# Side-chain changes in a minibinder against a WYL domain-containing protein

The target was a WYL domain-containing protein from Coriobacteriales.

Target sequence: MRGLVAEEVECRRPWRFEIEFDEGKAAPHGTTADELYDRVGAFVEPYGNVRVARGTWQVCEGADEFRAQPVALARLVRERWVMQSVRAITYCEDGVEGDYLDVVRRVSPRLICD

Starting minibinder: MAKKKKKASKRVLREVLRILPHKVMGGDDPESIRAEFRALIKKYGDVLDEEQIQVISTVAEELIKELEQ

The two are predicted to dock like this:
């Protein structure tokens, strides 16, 4: 059975999150999704993240995973411009994927926009 | 059995670390935050090992320091 843990190895990529913005929610506020992704980058990259796709950031090699992901995300969702236009935030931590907006709904429901 | 226990421990650690920044940033004072931290450790302490508890402690104090700025 030792060879059957190969799936777990592929899930050991750096921690990452993916965020999707809703263009219909962004337009009334005078912004484009591209501008929002750029703002997310400016916000989370100082915490130790690098952008690896349009809406995806992962932990930089050697950076503190907790600061880069849980802390940065907790601060990010306190930004009105994020929550008023966000559609989804997904995190992946050592192969465990989750819905970050579900975390916010459980712990800080006041931050959720309708 | 041991593998499942270790996996559950990692999930608990991740859940605590995911929740902790929200508790800190909710405007609580440092002593209030430390009380919440102790409650979390008490709640999950039988699942978490000593190294994991130390990680949580270090993170909690780091976040509390950021509150002081």
């Amino acid at each position: 059975m030792r060879g059957l843990v190969a799936e777990e190895v592929e899930c050991r990529r750096p921690w990452r999150f993916e965020i999707e913005f809703d263009e219909g929610k962004a337009a009334p506020h005078g912004t484009t999704a591209d501008e929002l992704y750029d703002r997310v980058g400016a916000f989370v990259e100082p915490y130790g993240n690098v952008r690896v796709a349009r809406g995806t950031w992962q932990v930089c090699e050697g950076a503190d995973e907790f600061r880069a992901q849980p802390v940065a995300l907790a601060r990010l969702v306190r930004e009105r411009w994020v929550m008023q236009s966000v559609r989804a935030i997904t995190y992946c931590e050592d192969g465990v994927e989750g819905d970050y907006l579900d975390v916010v709904r459980r712990v800080s429901p006041r931050l959720i926009c309708d | 059995m041991a593998k499942k226990k270790k996996k559950a421990s990692k999930r608990v650690l991740r859940e605590v670390l995911r929740i902790l920044p929200h508790k800190v940033m909710g405007g609580d004072d440092p002593e209030s935050i430390r009380a919440e931290f102790r409650a979390l450790i008490k709640k999950y302490g039988d699942v978490l090992d000593e190294e994991q508890i130390q990680v949580i402690s270090t993170v909690a104090e780091e976040l509390i320091k950021e509150l002081e700025q």

All structures and changes in binding were computational predictions, and none was checked by experiment.

## 1. Binder positions 24 and 25

Mutating valine 24 to tyrosine and methionine 25 to valine gave a predicted gain, and the pair entered the baseline. Val24 had made no steady contact, whereas Tyr24 lay against the target's Ala74, Arg75 and Arg78, where Met25 had been. In a shifted pose, Val25 reached target Val77, Val104 and Val107. Fuller coverage of this helical surface probably outweighed the loss of binder Glu15's salt bridge to target Arg106.

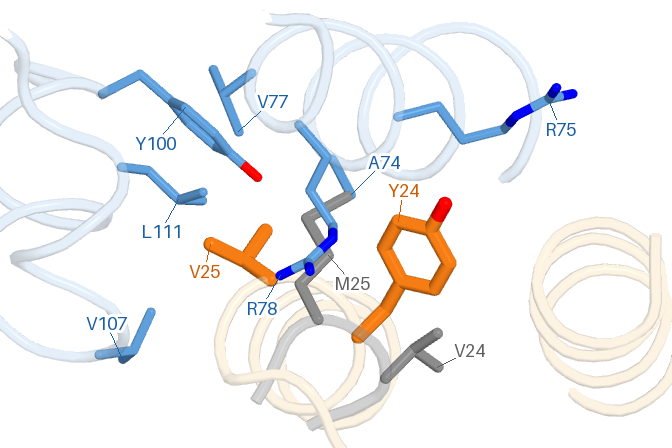
Valine 24 to tyrosine and methionine 25 to valine near target Ala74, Arg75 and Arg78, with the old binder overlaid on the new pose (old side chains gray, new orange, target blue). Throughout, dashed lines are the polar contacts of just the one model drawn; the text follows the consensus of the predictions, so the two can differ.

## 2. Binder positions 13 and 14

Leucine 13 to histidine with arginine 14 to lysine scored far below the baseline. No reliable pose emerged. Leu13 had touched target Phe66, and Arg14 had paired with target Glu93 and Asp94. Polar histidine may have suited the phenyl ring poorly, or lysine may have been an inadequate substitute for arginine's broad charged group.

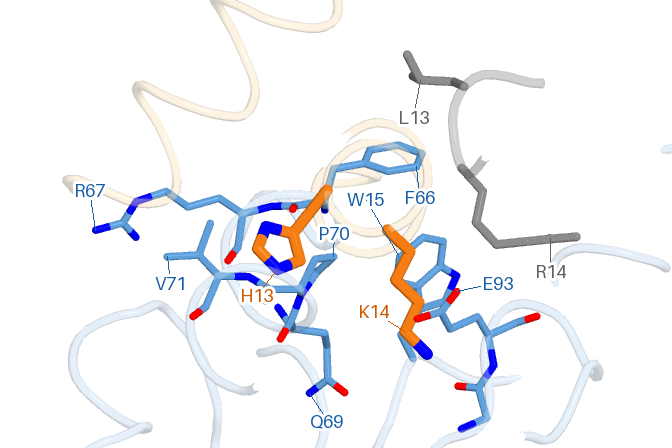
Leucine 13 to histidine and arginine 14 to lysine, overlaid on the earlier pose near target Trp15, Phe66 and Glu93.

## 3. Binder position 24

Tyrosine 24 to phenylalanine was predicted to bind worse. The ring still met the target's Ala74, Arg75 and Arg78, so the contacts offered no explanation. The hydroxyl may have suited the polar surroundings of the arginines.

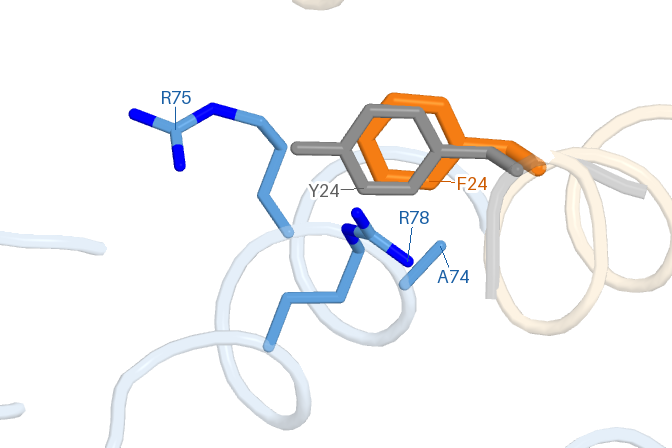
Tyrosine 24 to phenylalanine beside target Ala74, Arg75 and Arg78.

## 4. Binder positions 10 and 62

A large predicted loss followed lysine 10 to histidine and glutamate 62 to glutamine. The binder could not be placed with confidence. Lys10 had formed salt bridges with target Glu65 and Asp94, and Glu62 with target Arg67, so removing both charges plausibly weakened anchors on two binder helices.

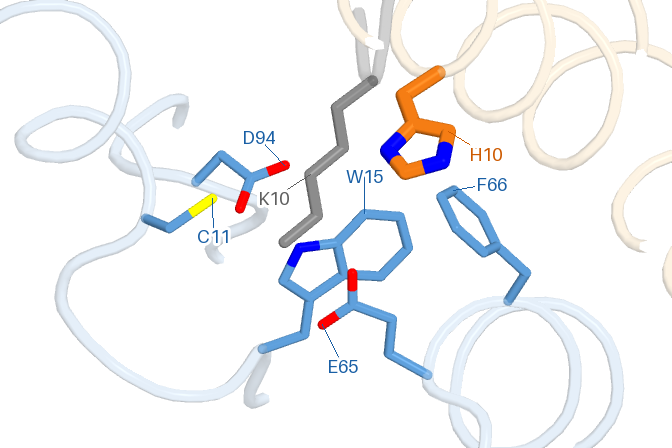
Lysine 10 to histidine, overlaid on the earlier pose near target Glu65, Phe66 and Asp94.

## 5. Binder positions 10 and 64

With lysine 10 to arginine and isoleucine 64 to alanine, the design scored far below the baseline. Its pose was uncertain. Arginine preserved the charge facing target Glu65 and Asp94, and Ile64 had no steady target contact. Alanine may have loosened the binder's own core, although the mutations were not separated.

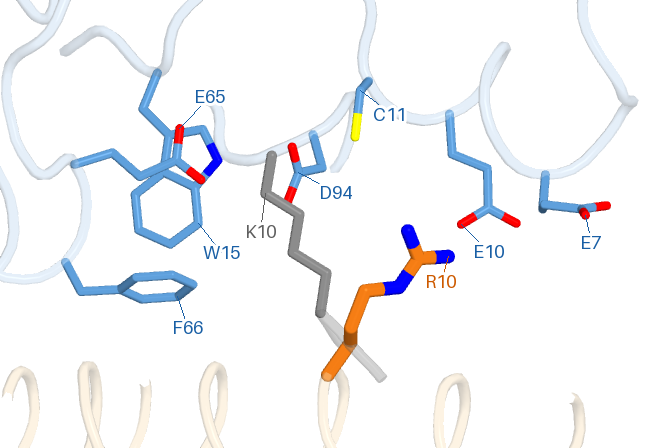
Lysine 10 to arginine, overlaid on the earlier pose near target Trp15, Glu65 and Asp94.

## 6. Binder position 55

Valine 55 to histidine was predicted to bind far worse. Valine had rested against target Asp64 and Phe66, and the variant had no dependable pose. A larger, polar ring probably fitted badly in this space.

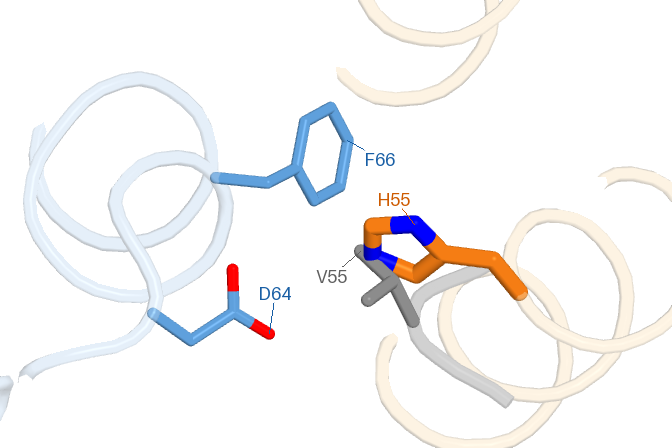
Valine 55 to histidine beside target Asp64 and Phe66.

## 7. Binder positions 10 and 25

Combining lysine 10 to glutamate with valine 25 to alanine produced a large predicted loss. The binding geometry was unresolved. Glutamate would face like charges in target Glu65 and Asp94, while alanine would fill less of the patch around target Val77, Val104 and Val107. Either could have been responsible.

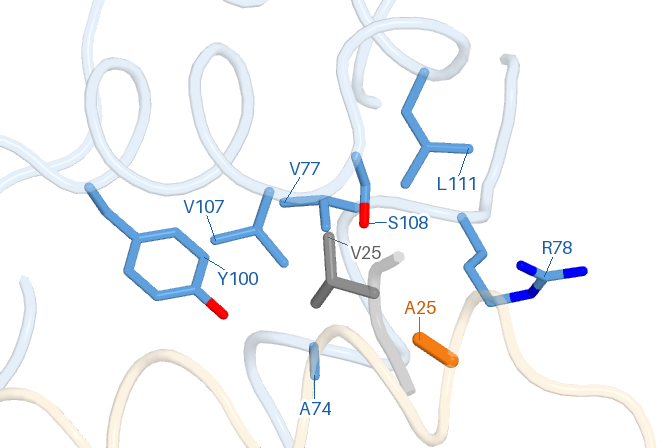
Valine 25 to alanine near target Ala74, Val77 and Val107.

## 8. Binder position 22

Histidine 22 to glutamate scored above the baseline and was carried forward. Glutamate kept histidine's contact with target Val103 and added a salt bridge to target Arg106. The likely benefit was an acidic partner for that arginine, which had lost one in step 1.

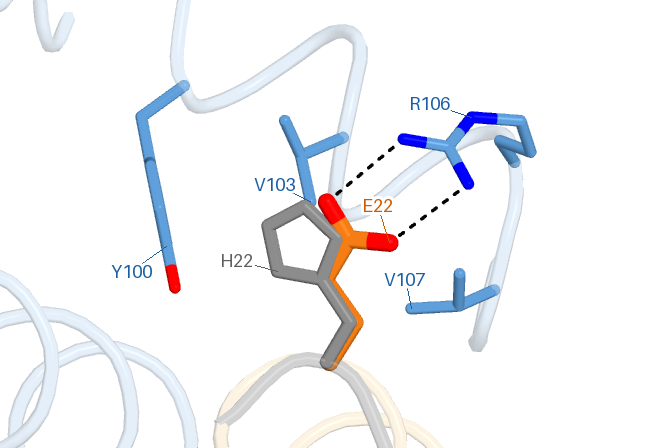
Histidine 22 to glutamate near target Val103 and Arg106.

## 9. Binder position 27

For glycine 27 to glutamine, the predicted loss was large. Glycine had only grazed target Arg78, which now gained a backbone hydrogen bond with Gln27 and a salt bridge with binder Asp28. However, binder Lys10 lost its bridges to target Glu65 and Asp94. Replacing a flexible loop glycine may have disturbed the seating of the preceding helix.

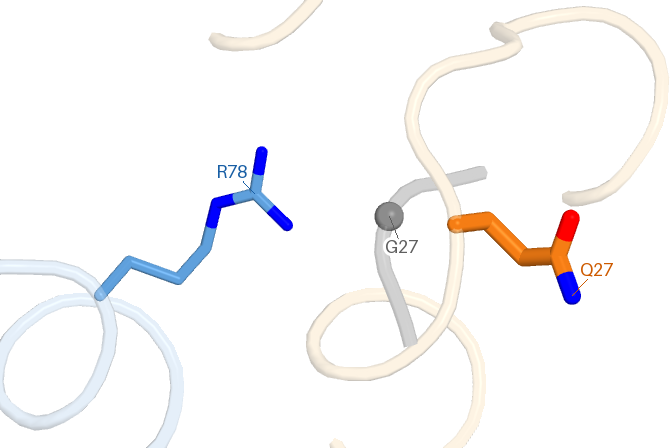
Glycine 27 to glutamine beside target Arg78.

## 10. Binder positions 13 and 55

The variant carrying leucine 13 to threonine and valine 55 to isoleucine was predicted to bind far worse. Ile55 still met target Phe66, but Thr13 scarcely reached it, and binder Lys10 lost its salt bridges. Shorter, polar threonine probably covered the ring less well, though extra bulk at 55 could have contributed.

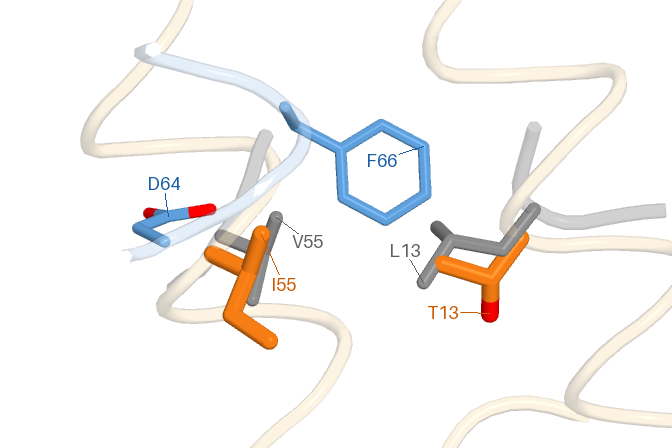
Leucine 13 to threonine and valine 55 to isoleucine near target Asp64 and Phe66.

## 11. Binder position 14

Arginine 14 to tyrosine scored below the baseline. Tyrosine contacted target Trp15 and Phe66 and hydrogen-bonded to target Glu93, but gave up arginine's salt bridges to Glu93 and Asp94. Binder Lys10 also approached the like-charged target Arg12. Aromatic contact apparently could not replace positive charge here.

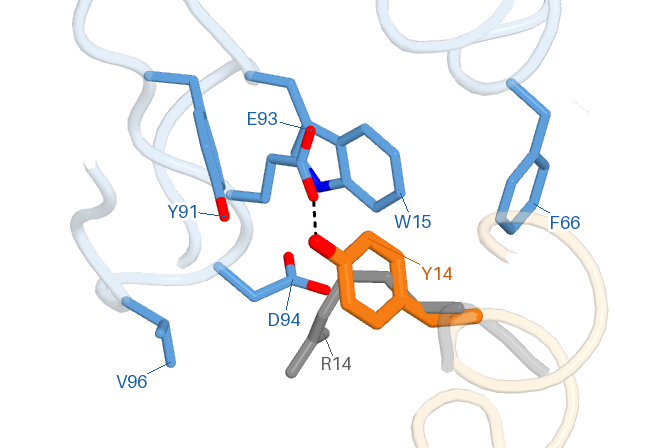
Arginine 14 to tyrosine among target Trp15, Phe66, Glu93 and Asp94.

## 12. Binder positions 63 and 66

Leucine 63 to isoleucine together with glutamate 66 to aspartate brought a large predicted loss. Position 63 remained marginal to the interface. Asp66 touched target Arg75 but seemed too short to keep the salt bridge. Binder Glu62 paired with that arginine instead, while binder Arg14 lost its bridge to target Glu93, suggesting a wider disturbance.

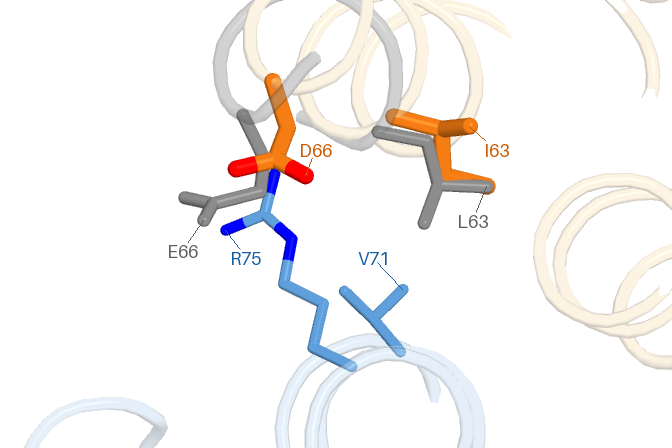
Leucine 63 to isoleucine and glutamate 66 to aspartate near target Val71 and Arg75.

## 13. Binder positions 13 and 22

Changing leucine 13 to isoleucine and glutamate 22 to methionine left the design scoring far below the baseline. Ile13, branched near the backbone like threonine, hardly met target Phe66. Met22 added contact with target Val107 but could not pair with Arg106, and binder Val25 lost its backbone hydrogen bond to target Ser108. Both mutations may have been costly.

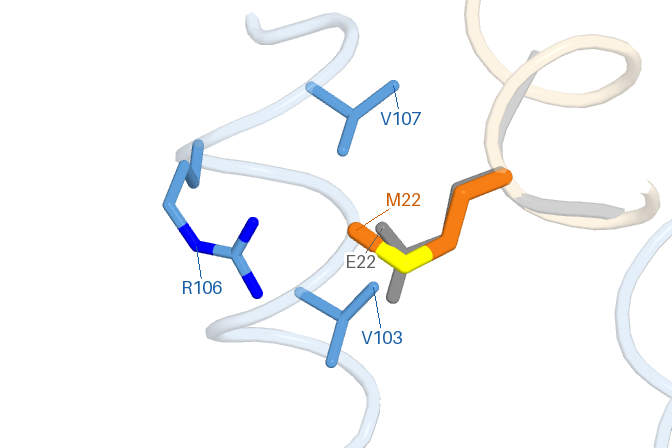
Glutamate 22 to methionine near target Val103, Arg106 and Val107.

## 14. Binder position 26

Glycine 26 to alanine was predicted to bind better and joined the baseline. Glycine had only brushed the target, whereas the new methyl group settled against target Val107 and may also have steadied the binder's helix. These effects apparently outweighed binder Arg18 losing its bridge to target Glu93 and approaching the like-charged Arg106.

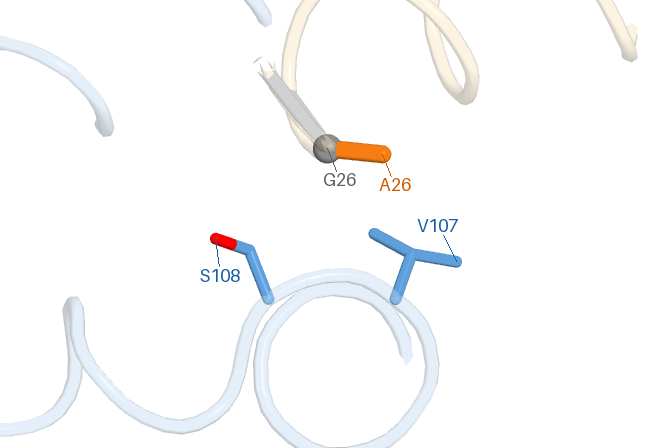
Glycine 26 to alanine beside target Val107 and Ser108.

## 15. Binder positions 24 and 62

Tyrosine 24 to tryptophan, paired with glutamate 62 to phenylalanine, scored far below the baseline. No trustworthy complex was obtained. Tryptophan may have been too large for tyrosine's place against target Ala74, Arg75 and Arg78, and phenylalanine could not keep the salt bridge to target Arg67.

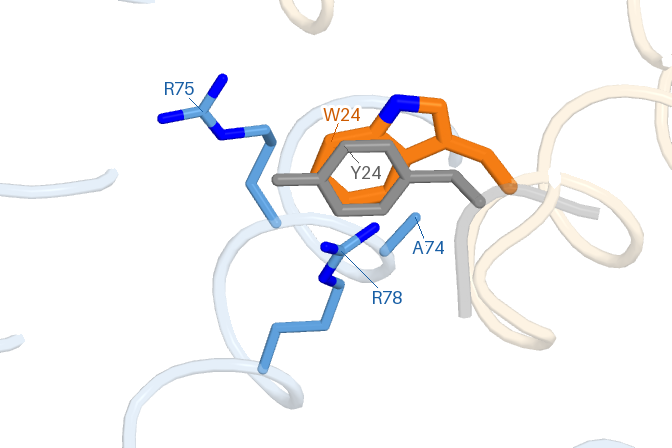
Tyrosine 24 to tryptophan near target Ala74, Arg75 and Arg78.

## 16. Binder positions 21 and 22

The predicted loss from proline 21 to isoleucine and glutamate 22 to tryptophan was large. Ile21 retained contact with target Pro70, and Trp22 with target Val103 and Val107, but the bridge to Arg106 disappeared, as did that between binder Lys10 and target Glu65. This again suggested a preference for an acid at 22, although removing proline could also have reshaped the helix.

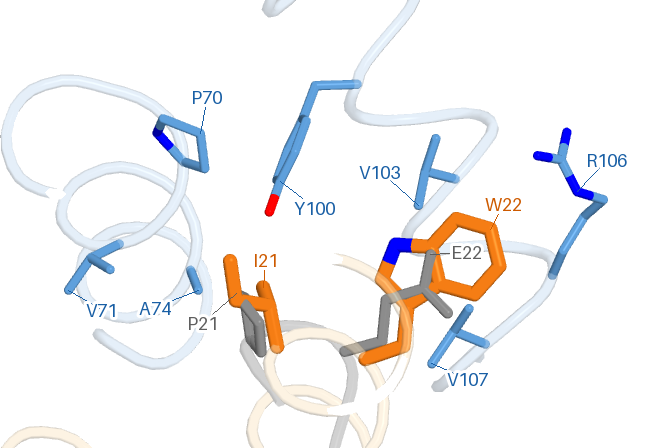
Proline 21 to isoleucine and glutamate 22 to tryptophan near target Pro70, Val103 and Arg106.

## 17. Binder positions 14 and 21

A design with arginine 14 to aspartate and proline 21 to asparagine was predicted to bind worse. Asp14 kept none of arginine's contacts, perhaps repelled by target Glu93. The pose shifted, and Asn21 hydrogen-bonded to target Tyr100. That apparently did not compensate for binder Lys10 losing its salt bridges and binder Leu17 leaving target Phe66.

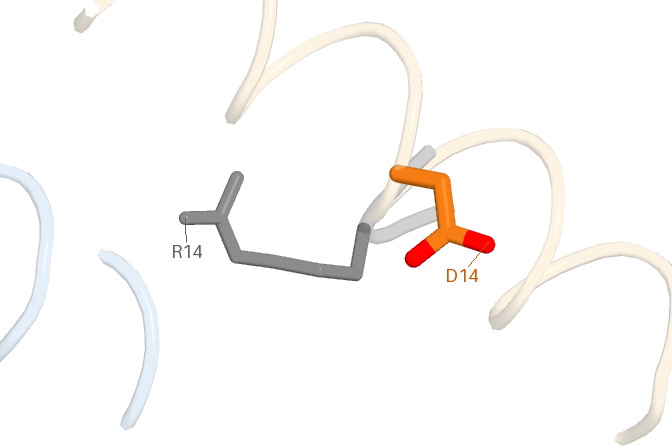
Arginine 14 to aspartate, with the old binder overlaid on the new pose and no target residue near enough to draw.

## 18. Binder positions 10 and 26

Lysine 10 to glycine plus alanine 26 to leucine scored far below the baseline. The pose could not be established. Glycine removed the side chain that had bridged target Glu65 and Asp94, and leucine may have crowded target Val107, where a methyl group had fitted.

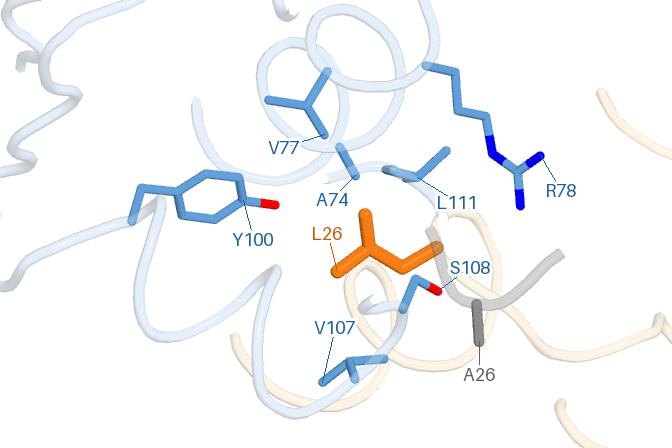
Alanine 26 to leucine near target Val107, Ser108 and Leu111.

## 19. Binder positions 10 and 17

Lysine 10 to arginine and leucine 17 to valine yielded a predicted gain, and both were kept. Arg10 preserved the bridges to target Glu65 and Asp94 despite lying near target Arg12, and Val17 still touched target Phe66. Binder Arg14 gained contact with target Val96, and binder Val59 with target Arg67, suggesting a closer fit. Neither mutation could be credited alone, but Arg10's presence here pointed to Ala64 as the likelier liability in step 5.

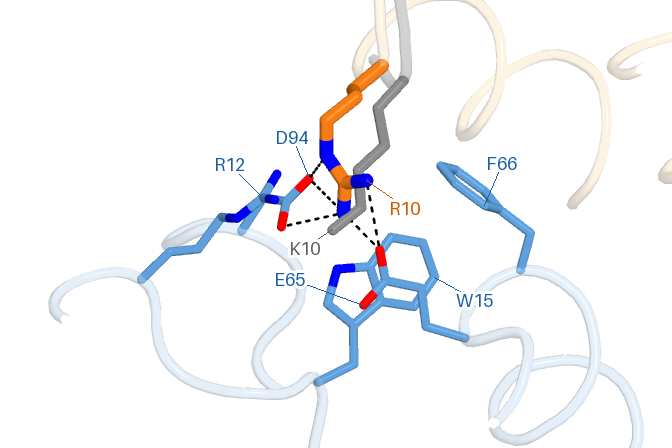
Lysine 10 to arginine among target Arg12, Glu65, Phe66 and Asp94.

## What the predictions favored

The best design, from step 19, carried Arg10, Val17, Glu22, Tyr24, Val25 and Ala26. It scored far above the starting design and had a confidently modelled interface.

Final minibinder: MAKKKKKASRRVLREVVRILPEKYVAGDDPESIRAEFRALIKKYGDVLDEEQIQVISTVAEELIKELEQ

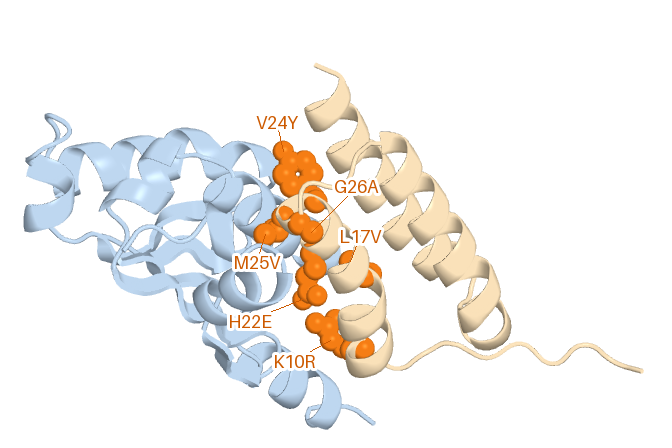
The final complex, with the target pale blue, the binder pale orange and side chains that differ from the start as orange spheres.

The predictions favored hydrophobic contact at two target sites. Phe66 was covered by the binder's Leu13, Val17 and Val55. The helical surface spanning Ala74 to Arg78 and Val104 to Val107 took tyrosine at binder position 24 and small nonpolar residues at 25 and 26.

Complementary charges flanked these sites. Favored designs had a long basic residue at 10 for target Glu65 and Asp94, arginine at 14 for Glu93, and glutamates at 22, 62 and 66 for target Arg106, Arg67 and Arg75, respectively.

The clearest changes to avoid, each tested alone, were histidine at 55, glutamine for the loop glycine at 27, tyrosine at 14 and phenylalanine at 24. Paired mutations argued more tentatively against removing the flanking charges, shortening Glu66, replacing Leu13, or adding bulk at 24 and 26. New local contacts were not enough for a predicted gain when binder position 10 lost its salt bridges.